# Substitutions in a minibinder designed against EspC

The target was the excreted virulence factor EspC (type VII ESX diderm) from Actinoalloteichus.

Target sequence: MDYHVVPDALRENVRQLHYVADSWADAKAELSNQHMEQNDLGYLGVKQNIPDIYNTALNTVLDRLQSGFEALNNAAESLKNVADDYESRDAEFYTELGYIDDEMNR

Starting binder sequence: MKLTKEELFKRFLILALTAAALRKAFGDDEMDEAYDDILELGEILIEDDEDEDDDDEGDRRAFKEAIEELKRLRKSS

The two are predicted to dock like this:
Amino acid sequence: MDYHVVPDALRENVRQLHYVADSWADAKAELSNQHMEQNDLGYLGVKQNIPDIYNTALNTVLDRLQSGFEALNNAAESLKNVADDYESRDAEFYTELGYIDDEMNR
Amino acid sequence: MKLTKEELFKRFLILALTAAALRKAFGDDEMDEAYDDILELGEILIEDDEDEDDDDEGDRRAFKEAIEELKRLRKSS
């Protein structure tokens, strides 16, 4: 019943990491439609090349949002593997110590 | 299509805050350049809008304060 407290705590953190990763994906989606057109600022934008500079910076931000999303999901996967490994070691230990009754009462 | 000044300031603020966070997370030269470009564009937009009426003064002040704070964070990194 409670002999999985450590893996369950790790899996809760996995879920939180996925939640955070989803927030990065949401930020990317929100910014993805905000590229600037040459006429959005009128004369100022044309004169100072602002749309091109803005769009270059926006694309860099979008790329890093994707990278952060991937890094957080990769961390979540690594933590999930730690939780899985913890459960496997506990199951092997439990099998060696109390085998038959545990099979019937899991 | 034309952007209102309010929408433009909102877009720049969201982009600048996002870039500041990403610059802290990634710390590479490309992200540094993007952040610096965003800050420079924000200053240009503030200067261009100095003659505006009170109607968007709250948004303009919030935008200016945010850009100034982001510049302070840039120097401290």
């Amino acid at each position: 019943m409670d002999y999985h407290v450590v893996p369950d705590a790790l899996r809760e953190n996995v879920r939180q990491l996925h939640y955070v990763a989803d927030s990065w994906a949401d930020a990317k989606a929100e910014l993805s439609n905000q590229h600037m057109e040459q006429n959005d600022l009128g004369y100022l934008g044309v004169k100072q090349n602002i749309p091109d500079i803005y769009n270059t910076a926006l694309n860099t931000v979008l790329d890093r949002l994707q990278s952060g999303f991937e890094a957080l999901n990769n961390a979540a996967e690594s933590l999930k593997n730690v939780a899985d490994d913890y459960e496997s070691r506990d199951a092997e230990f439990y099998t060696e110590l109390g085998y038959i009754d545990d099979e019937m009462n899991r | 299509m034309k952007l209102t000044k309010e929408e433009l300031f909102k877009r720049f603020l969201i982009l600048a805050l996002t870039a500041a966070a990403l610059r802290k997370a990634f710390g590479d030269d490309e992200m540094d350049e993007a952040y610096d470009d965003i800050l420079e564009l924000g200053e240009i937009l503030i200067e261009d809008d100095e003659d505006e009426d009170d109607d968007d003064e709250g948004d303009r002040r919030a935008f200016k304060e945010a850009i100034e704070e982001l510049k302070r964070l840039r120097k401290s990194s």

All structures and binding effects described here were predicted by computation, and none was measured.

## Arg11Lys + Leu15Trp + Asp28Ala + Ala34Arg

Under these binder substitutions, predicted binding was much worse than for the starting design, which remained the template (the best design so far). Originally, Arg11 lay against target Gln34, Leu15 against target Tyr54, Leu58 and Val61, and Ala34 against target Ala57 and Thr60, while Asp28 paired with target Arg64. The variant could not be placed reliably, possibly because tryptophan and arginine crowded the target helix.

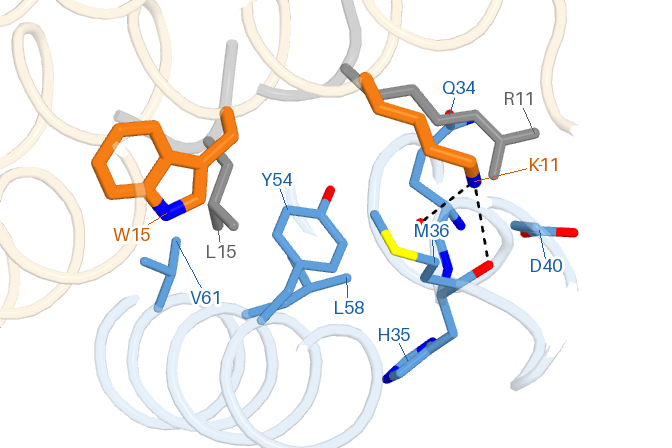
Binder Leu15Trp and Arg11Lys with target Gln34, Tyr54, Leu58 and Val61; old side chains are gray, new ones orange and target residues blue. Here and below, any dashes link polar atoms that lie close in one sampled model; a bond that most other predictions lack is treated as absent in the text.

## Glu30Tyr + Leu41Trp

Following this pair in the second binder helix, the modelled complex was less stable. Glu30 had touched target Thr60 and formed a salt bridge with target Arg64, and binder Leu41 had rested on target Ile50, Ile53 and Tyr54. The variant's pose was uncertain, so poor fit of the aromatic rings was only a possible cause.

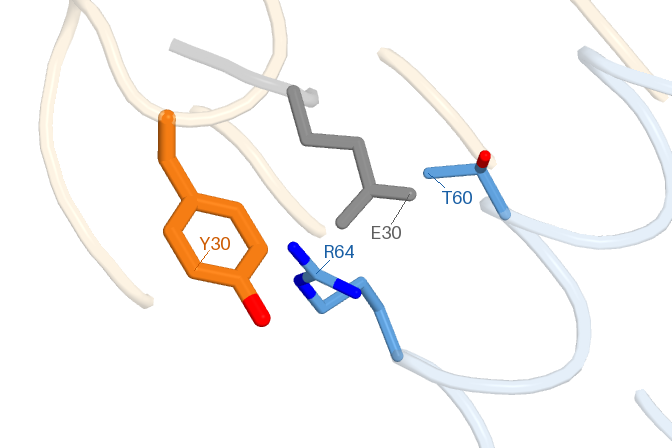
Binder Glu30Tyr, laid onto the earlier design's pose, with target Thr60 and Arg64.

## Leu3Ser + Ile44Gly

This variant was predicted to bind more weakly than the template. Leu3, in the binder's N-terminal loop, had packed against target Asp40, and Ile44 had grazed target Gln48 and Ile50. No dependable pose emerged. Both substitutions removed nonpolar surface, and glycine may also have loosened the second helix.

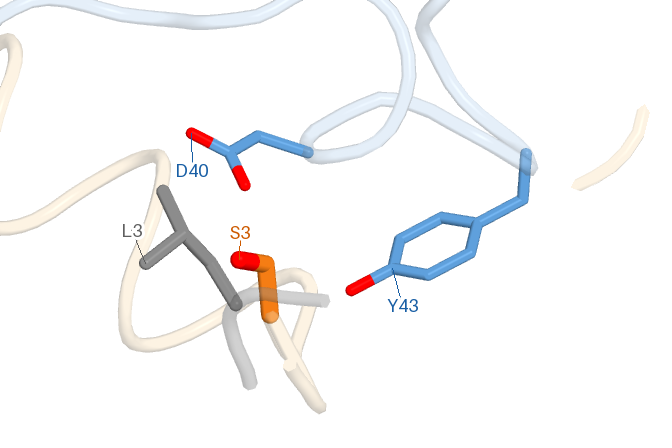
Binder Leu3Ser with target Asp40 and Tyr43.

## Asp28Glu + Asp37Ser

With these substitutions, computed binding was worse. Glutamate retained the charge that had paired Asp28 with target Arg64, while serine shortened a side chain that had lain on target Ile53. Without a reliable pose, the contacts could not explain the decline.

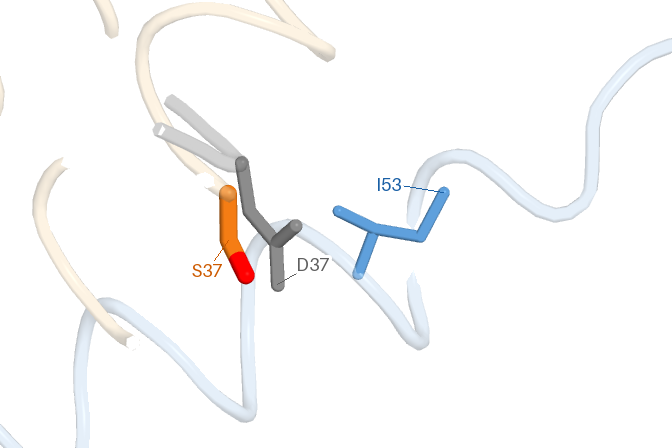
Binder Asp37Ser with target Ile53.

## Leu3Asp + Leu45Lys

This pair lowered the predicted stability of the complex and left the pose unresolved. Leu3 had contacted target Asp40, and Leu45 had brushed target Leu41. Both became charged, and an aspartate beside target Asp40 may have been repelled.

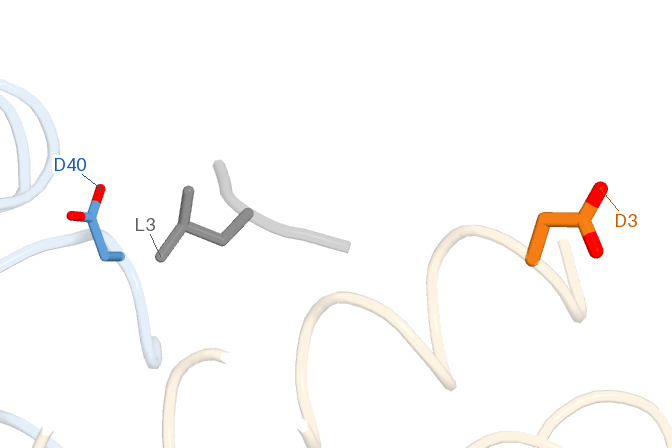
Binder Leu3Asp, laid onto the earlier design's pose, with target Asp40.

## Met1Ser + Glu40Arg

Compared with the template, this variant was predicted to bind more tightly, and it became the new template. Ser1 kept methionine's light contacts with target Glu37 and Asp40 and also reached target Asn39. Arg40 grazed target Ile53, whereas Glu40 had made no lasting contact. These gains were small, and the added positive charge may also have suited the acidic target.

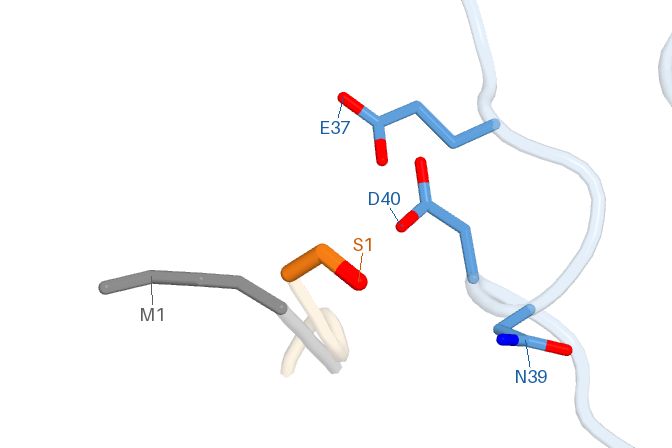
Binder Met1Ser with target Glu37, Asn39 and Asp40.

## Ser1Asp + Leu45Glu

Under these substitutions, modelled binding was worse. Asp1 lost touch with target Glu37 and Asn39, retaining only a light contact with target Asp40. Glu45 lost the leucine's marginal contact with target Leu44. Extra negative charge near the acidic target loop was a plausible cause.

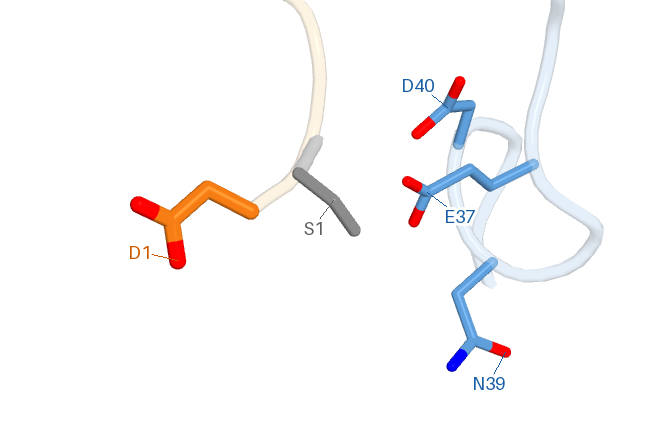
Binder Ser1Asp with target Glu37, Asn39 and Asp40.

## Lys2Leu + Ala21Val

Following this pair, the complex was predicted to be more stable, and both substitutions were carried forward. Lys2 had only skimmed target Asn39 and Asp40, whereas Leu2 packed against target Leu41. That hydrophobic contact may have helped, although an indirect effect of Val21, which like alanine made no steady target contact, could not be excluded.

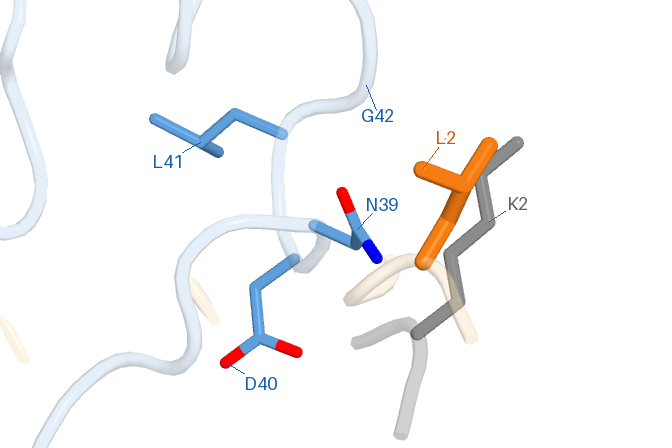
Binder Lys2Leu with target Asn39, Asp40, Leu41 and Gly42.

## Ser1Gln + Leu3Asn + Met31Gln + Ile38Met

This variant was expected to bind far more weakly than the template and had no trustworthy pose. Ser1 had lain near target Asn39 and Asp40, and Leu3 had held the latter through packing and a backbone hydrogen bond. Met31 had contacted target Arg64, and Ile38 target Ala57. Replacing Leu3 and Met31 with polar amides may have weakened both ends of the interface.

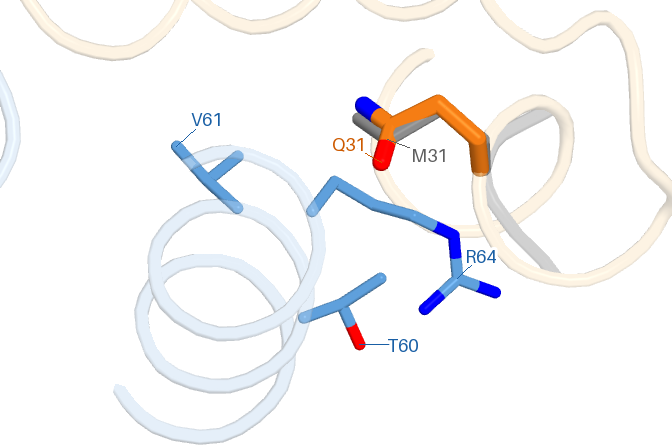
Binder Met31Gln with target Thr60, Val61 and Arg64.

## Ile14Asn + Glu30Ala

Predicted binding was essentially unaffected by this pair, which was not retained. Asn14 exchanged a faint contact with target Leu31 for a hydrogen bond to target Glu30. In the binder's second helix, Ala30 lost the salt bridge to target Arg64 and only grazed that residue and target Thr60. Either the effects cancelled or both were small.

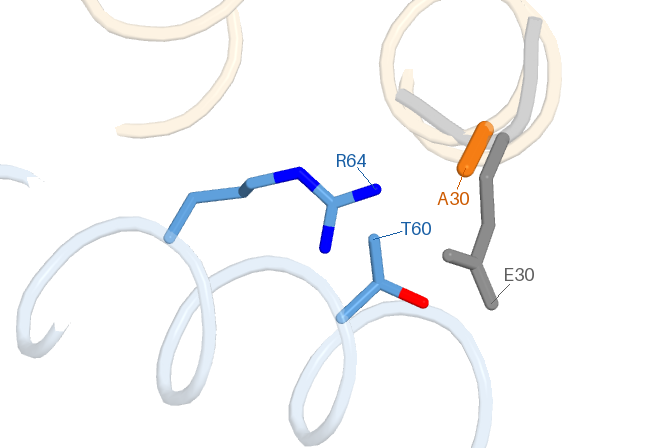
Binder Glu30Ala with target Thr60 and Arg64.

## Arg11Lys + Leu41Arg

After these substitutions, the computed complex was far less stable. Lys11 hydrogen-bonded to target Gln34, which arginine had simply packed against, and reached target Tyr54. Binder Leu15 also gained target Ala57. However, Arg41 kept target Ile53 while losing Ile50 and Tyr54, and binder Asp48 left target Leu44. A charge on this hydrophobic patch probably outweighed the new contacts.

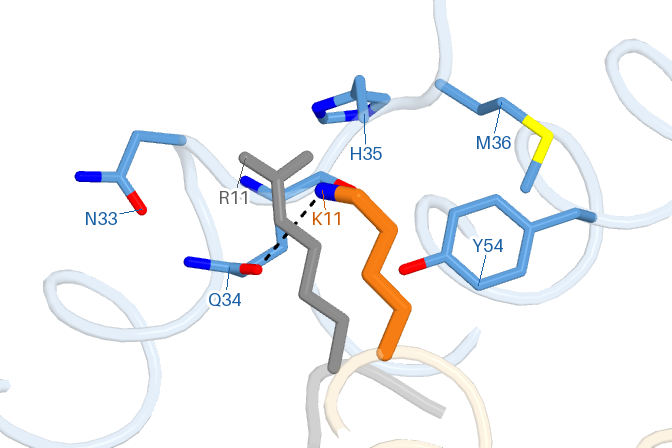
Binder Arg11Lys with target Asn33, Gln34, His35, Met36 and Tyr54.

## Phe12Leu + Asp37Asn

This variant was predicted to bind more tightly and replaced the template. Phe12, in the first helix, no longer had a steady contact in the template, whereas Leu12 packed on target Tyr54. Asn37 stayed on target Ile53, without a charge beside that nonpolar residue. Either change could have offset the loss of contact between binder Thr18 and target Leu31.

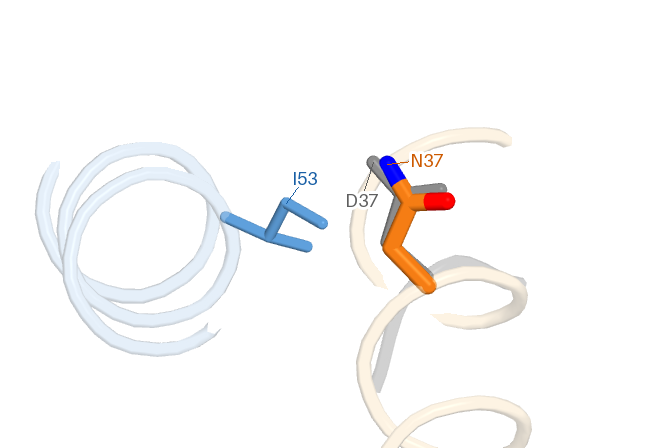
Binder Asp37Asn with target Ile53.

## Glu30Asp + Arg40Pro + Leu41Phe + Leu45Met

Under this set, modelled binding was much worse, and no reliable pose was found. The set altered the Glu30 salt bridge to target Arg64, the packing of binder Leu41 on target Ile50, Ile53 and Tyr54, and the light contacts of Arg40 and Leu45 with target Ile53 and Leu44, respectively. Proline may have distorted the second helix beside that patch.

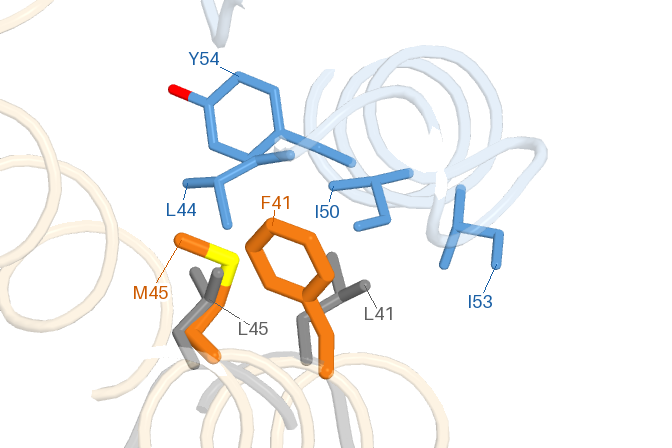
Binder Leu41Phe and Leu45Met with target Leu44, Ile50, Ile53 and Tyr54.

## Leu3Ala + Arg11Ser

Following these truncations, predicted stability fell sharply. Ala3 lost both the packing and the backbone hydrogen bond with target Asp40, suggesting that the leucine side chain had held the binder loop in place. Ser11 formed a hydrogen bond with target Gln34 where arginine had packed, which apparently did not compensate.

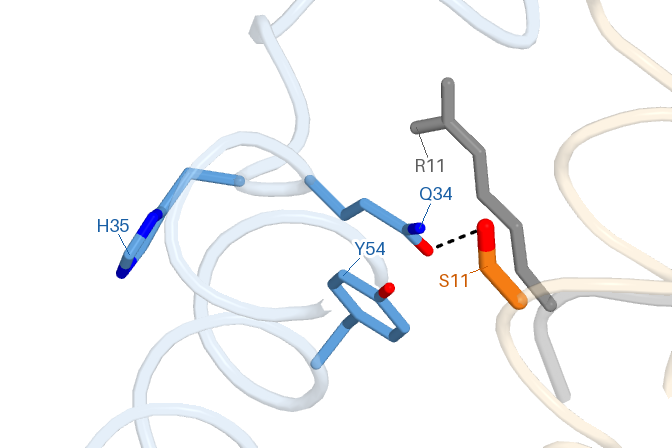
Binder Arg11Ser with target Gln34, His35 and Tyr54.

## Leu8Trp + Asp28Lys

Against the template, this variant was computed to bind far more weakly. Leu8 had touched target Leu41, and Trp8 additionally covered target Met36, Asp40 and Tyr54. However, binder Leu3 lost its hold on target Asp40, perhaps displaced by the ring. Lys28 could not pair with target Arg64, and binder Glu30 left target Thr60.

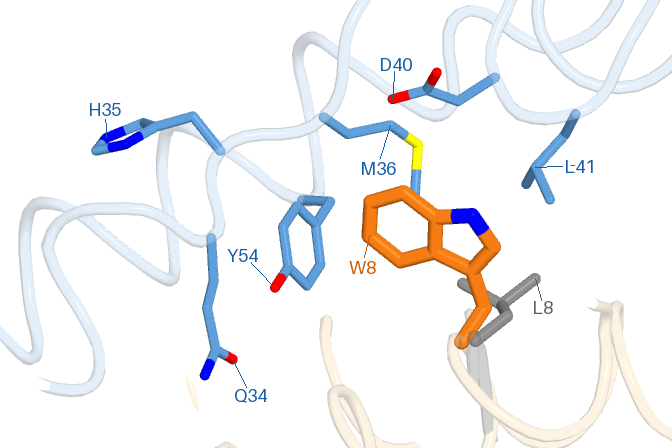
Binder Leu8Trp with target Gln34, His35, Met36, Asp40, Leu41 and Tyr54.

## Leu15Phe + Thr18Val + Asp28Ser + Asp48Asn

With these substitutions, predicted binding was much worse and the pose uncertain. Leu15 had sat on target Tyr54, Leu58 and Val61, and Thr18 on target Val61 and Leu65. Asp28 had paired with target Arg64, and Asp48 had touched target Leu44. Like tryptophan, phenylalanine may have been too bulky at position 15, although neither was tested alone.

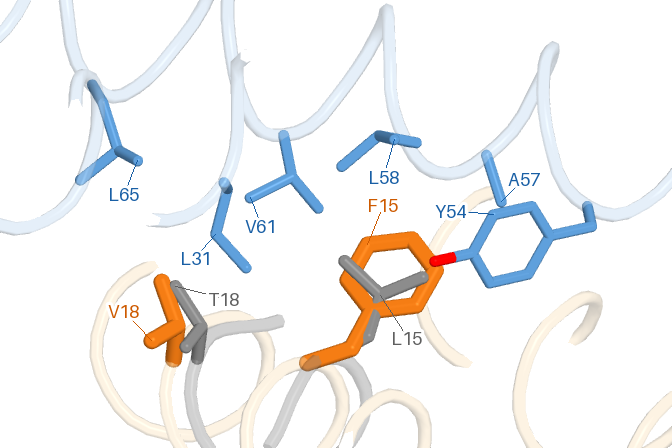
Binder Leu15Phe and Thr18Val with target Leu31, Tyr54, Ala57, Leu58, Val61 and Leu65.

## Leu15Ile + Ile38Leu

Following this exchange of isomers, the modelled complex was about equally stable, and the template was kept. Ile15 retained target Tyr54 and Leu58 but lost Val61, Leu38 stayed on target Ala57, and binder Glu30 left target Thr60. Aliphatic side chains of unchanged size appeared to be tolerated.

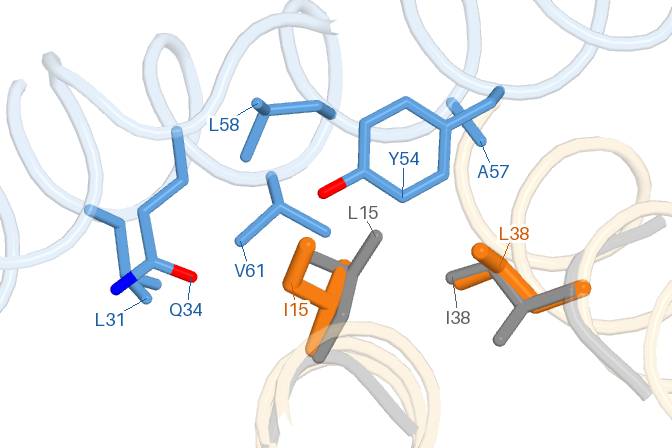
Binder Leu15Ile and Ile38Leu with target Leu31, Gln34, Tyr54, Ala57, Leu58 and Val61.

## Asp28Pro + Tyr35Asp + Gly42Ala + Ile46Phe

This variant was predicted to bind more tightly and became the template, although none of the new residues steadily touched the target. Pro28 gave up the salt bridge to target Arg64, and binder Glu30, Ile38 and Asp48 lost their packing on target Thr60, Ala57 and Leu44, respectively. Meanwhile, Leu3 gained target Met36 and Leu41, and Arg11 gained target Tyr54. The benefit was probably indirect: proline near the start of the second helix and alanine within it may have steadied the fold.

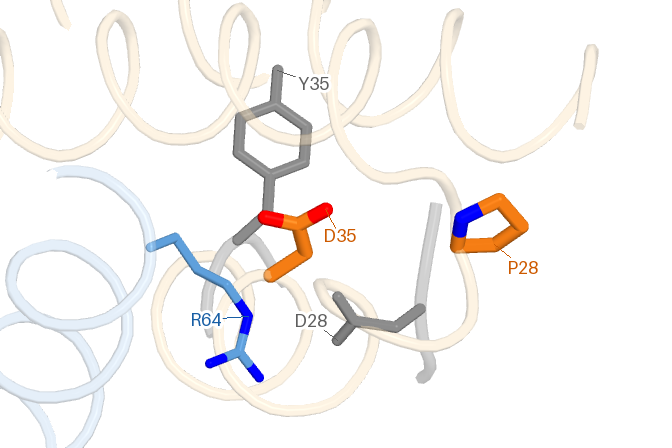
Binder Asp28Pro and Tyr35Asp with target Arg64.

## Leu3Ile + Leu41Tyr

Under this pair, computed binding was far worse. Ile3 kept the backbone hydrogen bond and the packing on target Asp40 and Leu41, but lost target Met36. Tyr41 retained target Ile50 and Tyr54 but lost Ile53, as did binder Asn37. The shape of leucine seemed to matter at one or both positions.

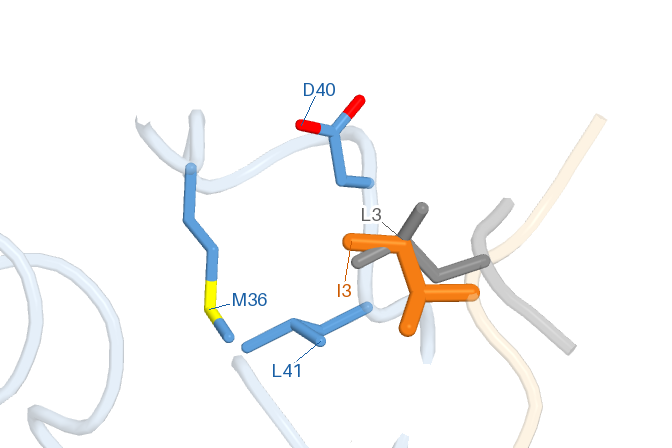
Binder Leu3Ile with target Met36, Asp40 and Leu41.

## Final design and interface preferences

The best design combined Met1Ser + Lys2Leu + Phe12Leu + Ala21Val + Asp28Pro + Tyr35Asp + Asp37Asn + Glu40Arg + Gly42Ala + Ile46Phe. It was predicted to bind far better than the starting design, with a confidently modelled interface.

Final binder sequence: SLLTKEELFKRLLILALTAAVLRKAFGPDEMDEADDNILRLAEILFEDDEDEDDDDEGDRRAFKEAIEELKRLRKSS

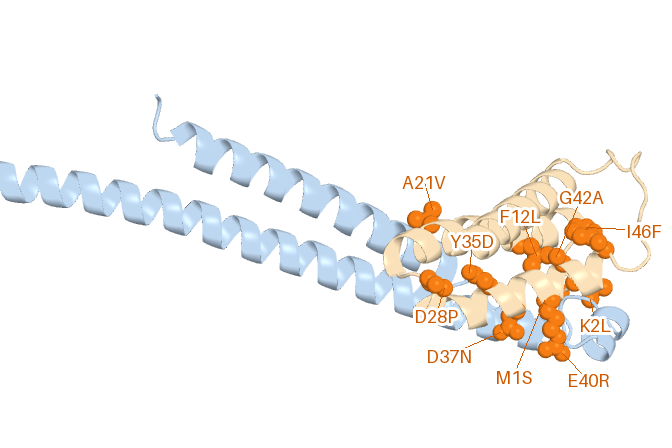
The final complex, with the target pale blue, the binder pale orange and side chains differing from the start as orange spheres.

The predictions favored a largely aliphatic binding face, although no substitution was tested alone. Binder Leu3 and Leu8 held the target loop around Met36 and Leu41, with a backbone hydrogen bond from Leu3 to target Asp40. Binder Leu41 covered target Ile50, Ile53 and Tyr54. Every variant that replaced one of these leucines fared worse, as did those replacing Arg11, whose long side chain spanned target Gln34 and Tyr54.

Binder Leu12 and Leu15 also met target Tyr54, with Leu15 extending to Leu58 and Val61, where a medium aliphatic residue was preferred. Binder Thr18, Leu22 and Phe26 continued the interface across target Val61, Leu65, Trp24 and Arg64, though the last two binder positions were never varied. Salt bridges to target Arg64 appeared individually dispensable.

The predictions disfavored aromatic rings at binder positions 8, 15 and 41, small or polar residues at position 3, a charge at position 41, and acidic residues facing the target loop around Asp40.